Biochemist: The target is a DUF3221 domain-containing protein from Bacillaceae.

Target sequence: MEGIILEVTENKILLSENLSLDKYEDIKDKSISEIQEEERGIPLISLAYDNTEELSKGDEVKEWIDGDVFASYPEQAKAKKIQFKK

Starting binder: GPPPRQQSVQALFKNGRPVKQRRTKPQAPAAEGVSVRIFFDGDNVFLTVTVAYPPTDAEIDRAVDETIRRYRENGRPAPDRDELRDFLRRALQ

Structural biologist: Every structure and every verdict on binding here comes from computation rather than experiment.

Biochemist: Is the binder variant with R22N, K25R and F46Q a gain or a loss for binding?

Structural biologist: A large predicted loss, with no reliable docking. In the starting binder, Arg22 forms salt bridges with target Glu17 and Glu75, Lys25 forms one with target Asp68, and Phe46 rests against target Asn18, Leu19 and Pro43. Asparagine lacks arginine's charge and reach, and glutamine lacks the aromatic face, but the blame cannot be divided.

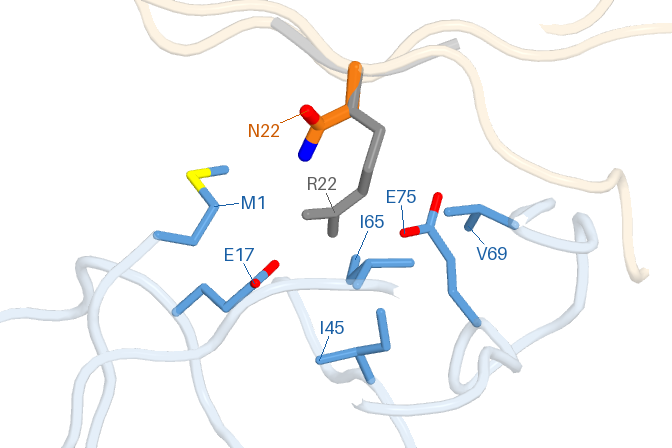
R22N overlaid on the earlier pose near target Glu17 and Glu75, with the old side chain gray, the new one orange and target residues blue. Dashes in these pictures mark polar contacts in a single prediction; the text goes by what most predictions agree on, which may be fewer bonds.

Biochemist: Would T24F help or hurt the interaction?

Structural biologist: Hurt, the prediction says. Binder Thr24 sits in a loop against target Val69, Phe70 and Ala71. Phenylalanine keeps those contacts and reaches target Glu75, but binder Arg22 loses touch with target Ile65. The ring may crowd its neighbour.

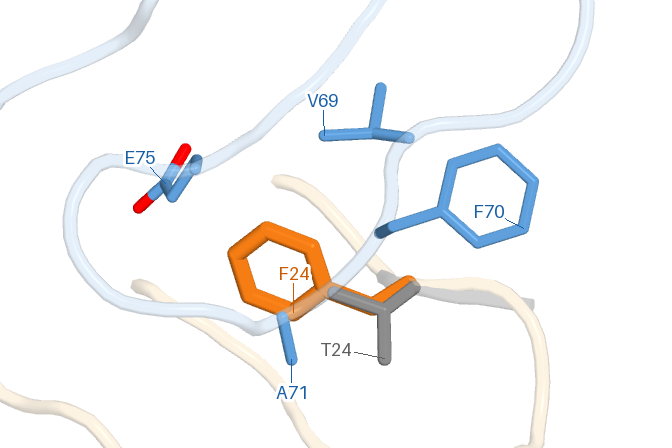
T24F beside target Val69, Phe70, Ala71 and Glu75.

Biochemist: Does the variant with S8Q, F39D and D41P retain less affinity than the running best?

Structural biologist: Yes, far less is predicted, and its placement is uncertain. Binder Ser8 only grazes the target, but on the third strand Phe39 nestles among target Leu19, Lys23, Glu39, Gly41 and Ile42, while Asp41 hydrogen-bonds to target Ser20. Putting a charge into that partly greasy site could be costly, as could a proline in the strand.

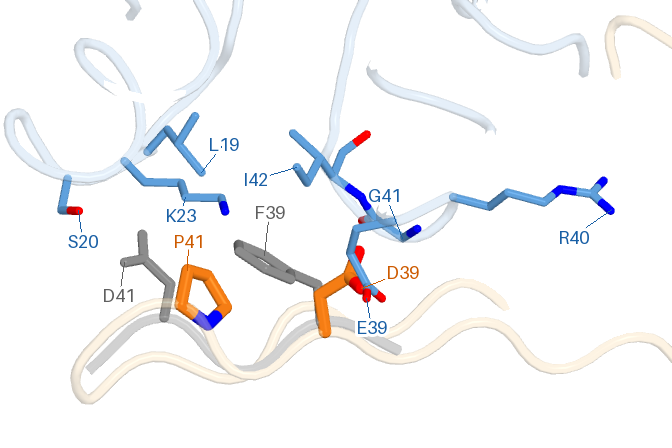
F39D and D41P overlaid on the earlier pose near target Leu19, Ser20 and Ile42.

Biochemist: Is R37Y a gain or a loss, in your view?

Structural biologist: Seemingly a gain in predicted binding. Binder Arg37, on the third strand, lies against target Arg40, bringing two positive charges together. Tyrosine keeps the packing and presumably relieves the repulsion, and an aromatic ring is a good partner for arginine. This becomes the running best.

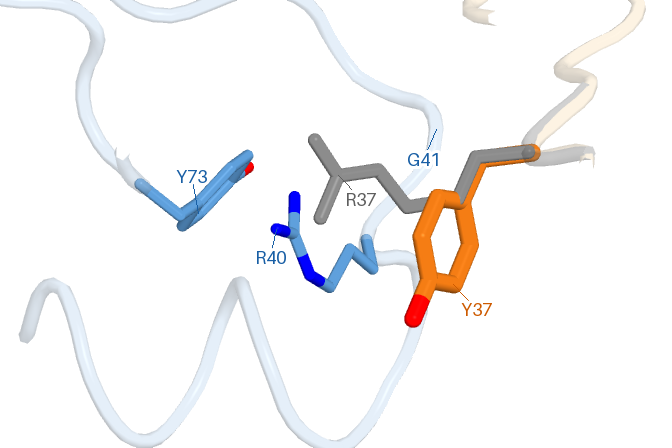
R37Y with target Arg40, Gly41 and Tyr73.

Biochemist: Would K20V, Y37F and F39W together help or hurt?

Structural biologist: They are predicted to hurt badly, leaving no dependable pose. Binder Lys20 touches target Met1 and hydrogen-bonds to target Asn18, a bond valine's side chain cannot make. Binder position 37 also loses its hydroxyl, and tryptophan may be too big for the Phe39 site. Any of these could be responsible.

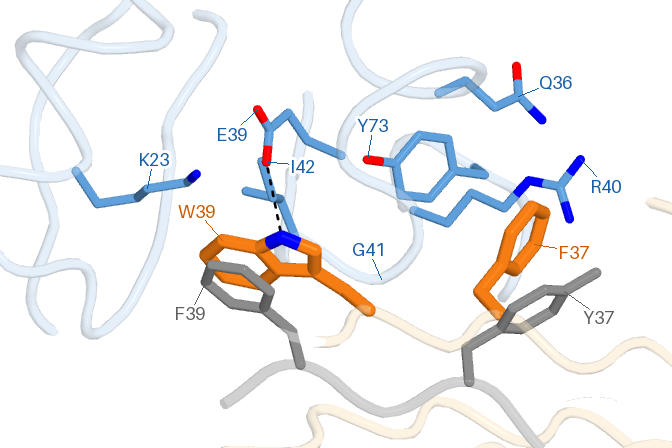
F39W and Y37F near target Lys23, Arg40 and Ile42.

Biochemist: Does T24I retain less affinity than the running best?

Structural biologist: Yes, much less in the model, which cannot settle on a complex. Isoleucine is branched like threonine, but larger and without the hydroxyl. As phenylalanine also fares worse here, I infer that the target's Val69 to Ala71 stretch prefers a small, somewhat polar neighbour.

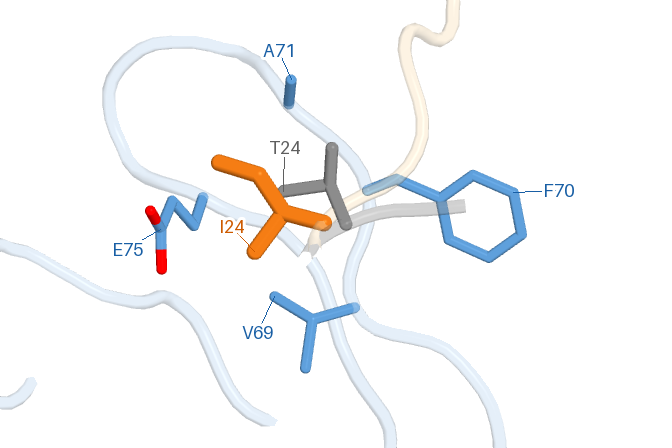
T24I against target Val69, Phe70 and Ala71.

Biochemist: Is L12Y a gain or a loss?

Structural biologist: A heavy computed loss, with no trustworthy binding mode. Binder Leu12, on the first strand, touches only target Asn18. Tyrosine may fit poorly there, though that lone contact hardly explains so large an effect.

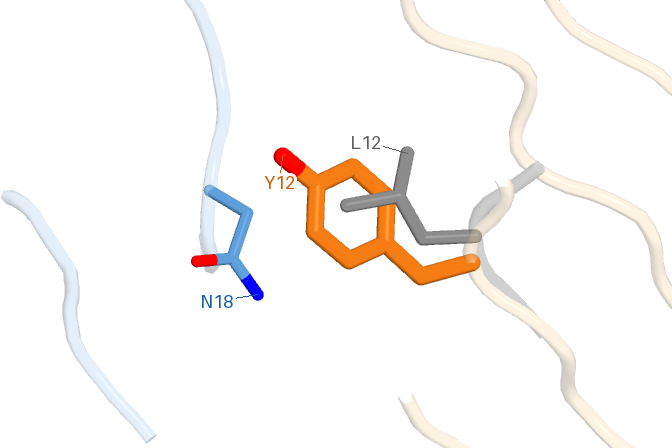
L12Y next to target Asn18.

Biochemist: Would F39I help or hurt?

Structural biologist: Hurt, and severely: the prediction no longer places the binder with confidence. This isolates binder Phe39. Isoleucine is also hydrophobic, so greasiness seems insufficient. It probably takes the flat ring to span the site between target Leu19, Lys23 and Ile42.

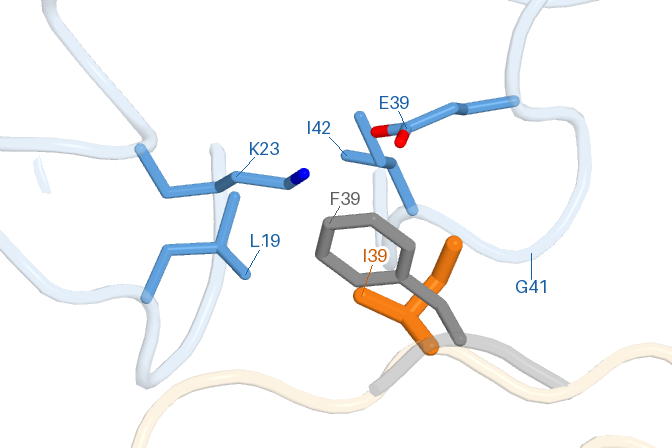
F39I among target Leu19, Lys23, Glu39, Gly41 and Ile42.

Biochemist: Does Q27R retain less affinity than the running best?

Structural biologist: Yes, it is expected to retain less. Binder Gln27, in the loop, leans on target Ala71 and hydrogen-bonds to its backbone. Arginine gives up both interactions and lies against target Phe70 instead, apparently a poor exchange.

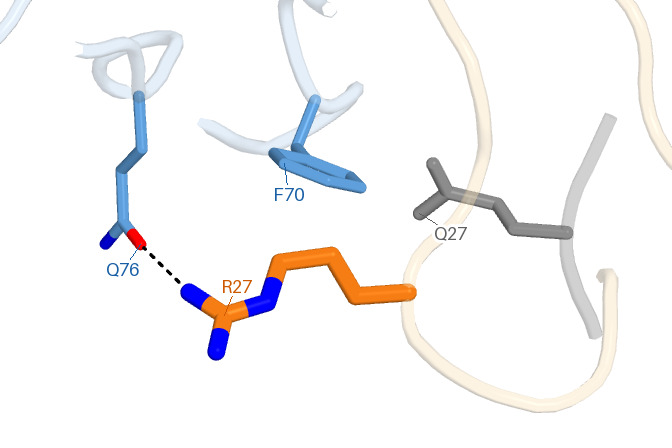
Q27R near target Phe70 and Gln76, with the old binder overlaid on the new pose.

Biochemist: Are K25L, F39L and D41M together a gain or a loss?

Structural biologist: A large modelled loss, without a convincing pose. The binder gives up the charge that pairs with target Asp68, the ring beside target Ile42 and the carboxylate that bonds to target Ser20. Losing the ring might suffice, judging by F39I, but this variant cannot show that.

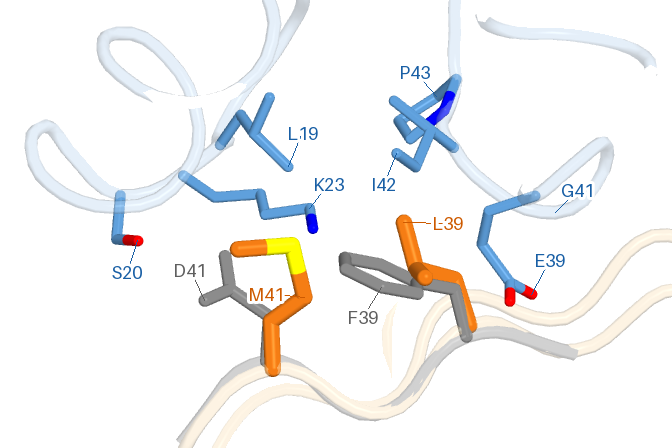
F39L and D41M overlaid on the earlier pose near target Leu19, Ser20 and Ile42.

Biochemist: Would Q10N, R23H and F46V help or hurt?

Structural biologist: Hurt a great deal, by prediction. Binder positions 10 and 23 only brush the target before and after. On the fourth strand, Val46 keeps target Pro43 but loses Phe46's contacts with target Asn18 and Leu19. Binder Lys20 also loses its bond to Asn18, and Thr24 its contact with target Phe70, although Lys25 gains a backbone bond to target Ala71. I suspect the missing ring, but it is not isolated.

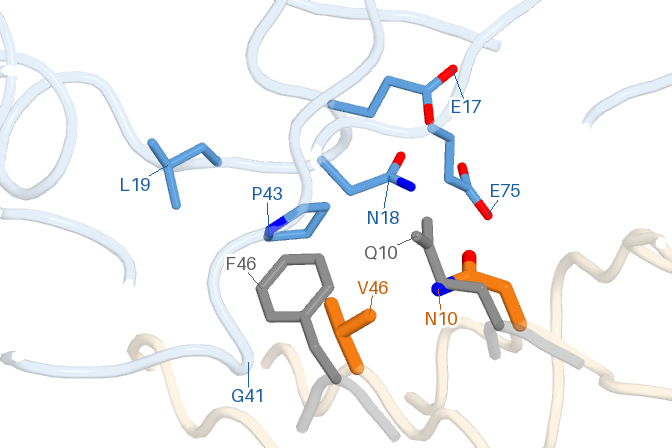
F46V and Q10N near target Asn18, Leu19, Pro43 and Glu75.

Biochemist: Does D41H retain less affinity than the running best?

Structural biologist: Yes, far less is predicted, with no clear docking. Binder Asp41 hydrogen-bonds to both the backbone and the side chain of target Ser20. A bulkier, mostly neutral imidazole probably cannot reproduce that arrangement.

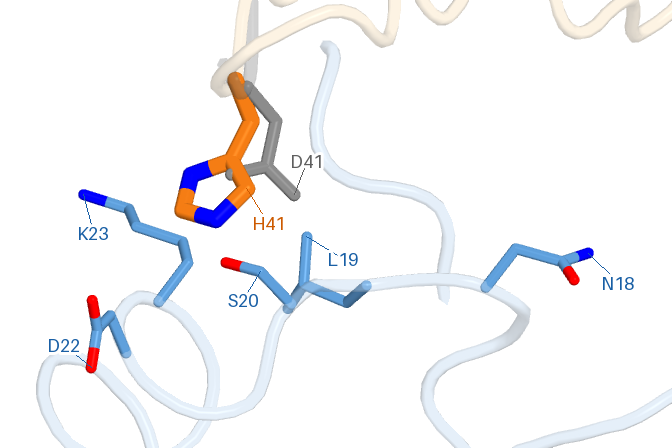
D41H overlaid on the earlier pose near target Ser20 and Lys23.

Biochemist: Is K25H a gain or a loss?

Structural biologist: A large loss in predicted binding. In the binder's loop, histidine still lies against target Asp68 and Phe70, keeps the backbone bond to target Val69 and adds one to Ala71. However, the salt bridge to Asp68 goes, binder Arg22 leaves target Ile65, and binder Thr24 leaves Phe70. The ring may shift the loop, so charge need not be the cause.

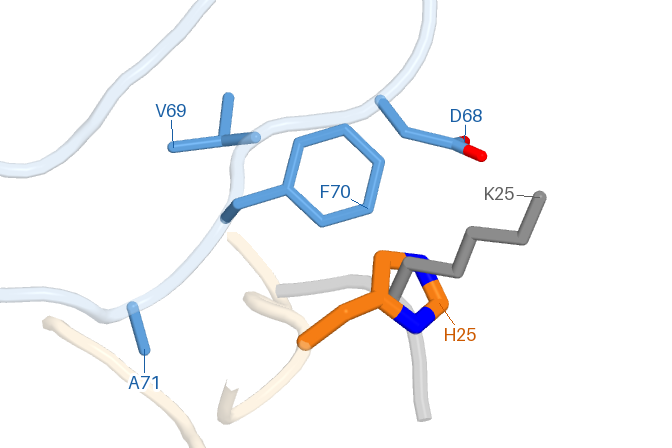
K25H alongside target Asp68, Val69, Phe70 and Ala71.

Biochemist: Would D41N help or hurt?

Structural biologist: It is computed to hurt greatly, leaving the pose unresolved. Asparagine is nearly aspartate's size, but it is neutral and swaps an acceptor oxygen for a donor group. That suggests the target's Ser20 site needs the carboxylate itself, perhaps helped by the positive target Lys23 nearby.

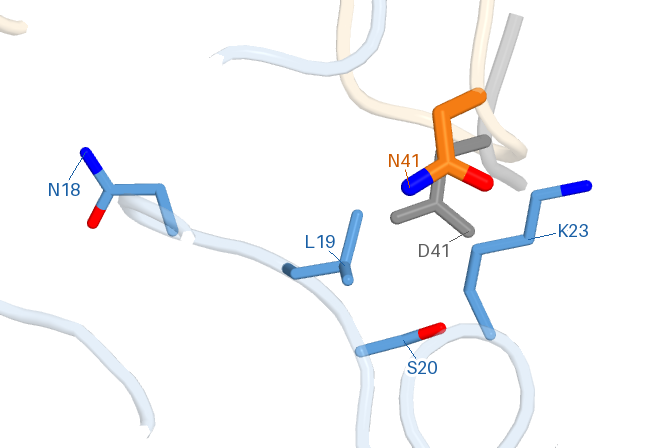
D41N with target Asn18, Leu19, Ser20 and Lys23.

Biochemist: Does L12I retain less affinity than the running best?

Structural biologist: Yes, much less, according to the model. Isoleucine touches target Asn18 just as binder Leu12 does, so the contacts do not explain it. Together with L12Y, it suggests this position is particular about shape.

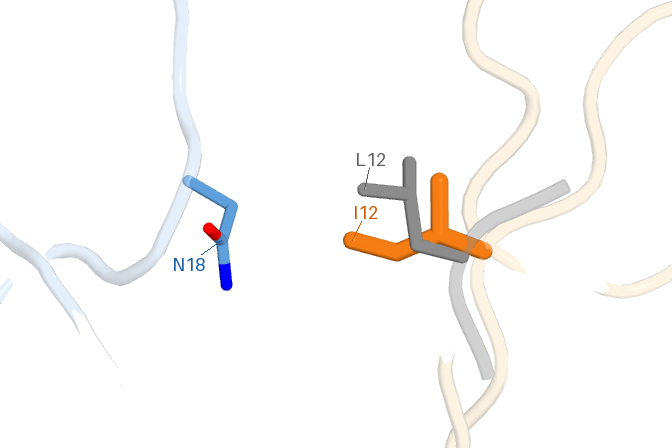
L12I beside target Asn18.

Biochemist: Are K20A, K25A and Q27A a gain or a loss?

Structural biologist: A steep predicted loss, with no credible complex. Alanines cannot supply the side-chain bonds that these binder residues make to target Asn18, Asp68 and Ala71, and they offer little packing surface. Their separate costs are unknown.

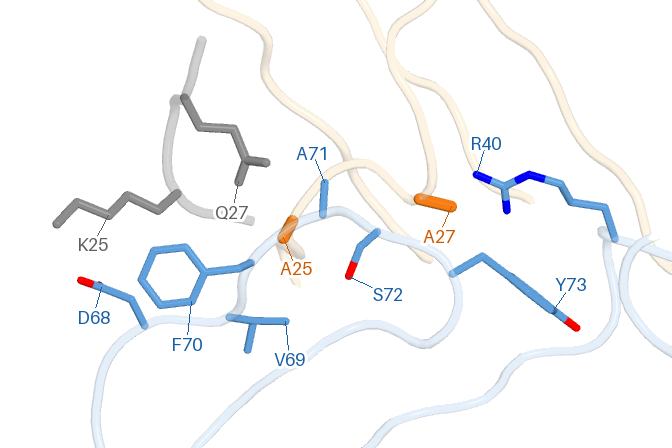
K25A and Q27A overlaid on the earlier pose near target Asp68, Phe70 and Ala71.

Biochemist: Would S8H, K20R and K25V help or hurt?

Structural biologist: Help, in the prediction. On the binder's first strand, Ser8 merely grazes target Ala71, whereas His8 packs against it and target Glu75, also hydrogen-bonding to Glu75. Arg20 preserves the contacts with target Met1 and Asn18. Val25 loses the salt bridge but keeps the packing on target Asp68 and Phe70 and the backbone bond to Val69. Elsewhere, binder Gln10 settles against target Pro43, and binder Asn44 bonds to the backbone of target Asn18.

No single mutation can claim the credit, but the salt bridge is evidently dispensable in this setting. All three join Tyr37 in the running best.

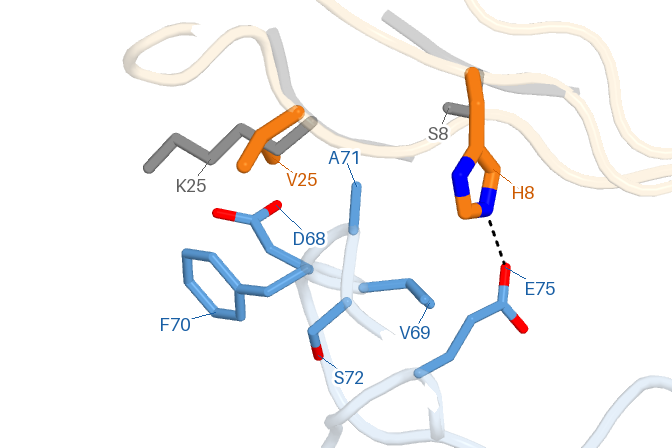
K25V and S8H with target Asp68, Phe70, Ala71 and Glu75.

Biochemist: Does the variant with R22Y, Y37E and D41L retain less affinity than the running best?

Structural biologist: Yes, far less is expected, and no firm pose emerges. Binder Arg22, on the second strand, pairs with target Glu17 and Glu75, which tyrosine cannot do by charge. Binder Tyr37 both packs against and hydrogen-bonds to target Arg40 in the running best. Glutamate could attract that arginine, but any benefit is hidden, and leucine cannot replace binder Asp41's bonds to target Ser20.

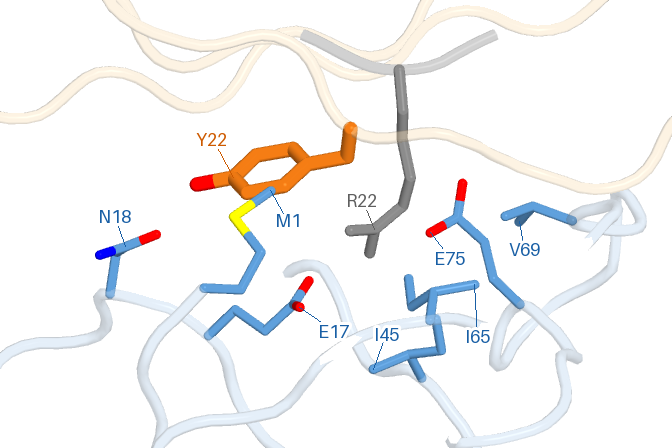
R22Y overlaid on the earlier pose near target Glu17, Ile65, Val69 and Glu75.

Biochemist: Which design comes out best overall?

Structural biologist: The one carrying S8H, K20R, K25V and R37Y. It is predicted to bind far better than the start, with a confidently modelled interface.

Final binder: GPPPRQQHVQALFKNGRPVRQRRTVPQAPAAEGVSVYIFFDGDNVFLTVTVAYPPTDAEIDRAVDETIRRYRENGRPAPDRDELRDFLRRALQ

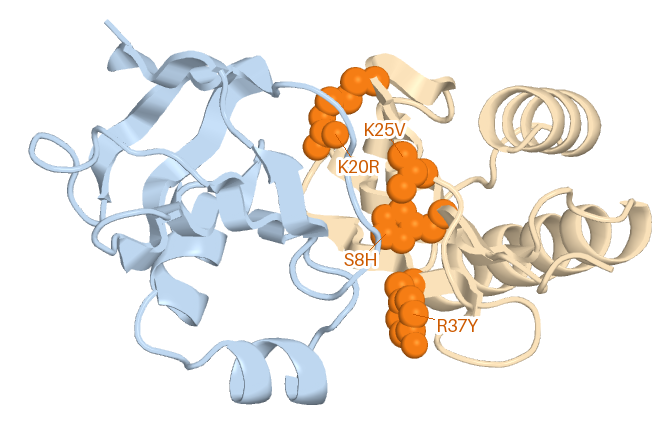
The whole final complex, with the target pale blue, the binder pale orange and side chains that differ from the start as orange spheres.

Biochemist: What does this target want from a binder?

Structural biologist: On the binder's third strand, the predictions favor phenylalanine at 39 against target Leu19 and Ile42, aspartate at 41 for target Ser20, and tyrosine at 37 beside target Arg40. They also favor keeping binder Leu12 against target Asn18, and Thr24 and Gln27 along the target's Val69 to Ala71 stretch.

Binder Arg22, bridging target Glu17 and Glu75, and Phe46, covering target Leu19 and Pro43, look important, though they change only in combinations. Support is likewise shared among binder His8, which bonds to target Glu75, Arg20, which bonds to target Asn18, and Val25, which packs by target Phe70.

The predictions disfavor a positive charge facing target Arg40 and, on the binder, extra bulk at 24, histidine at 25 and arginine at 27. Even modest-looking swaps at 12, 39 and 41 fare badly, so exact shape and charge appear to matter more than general resemblance.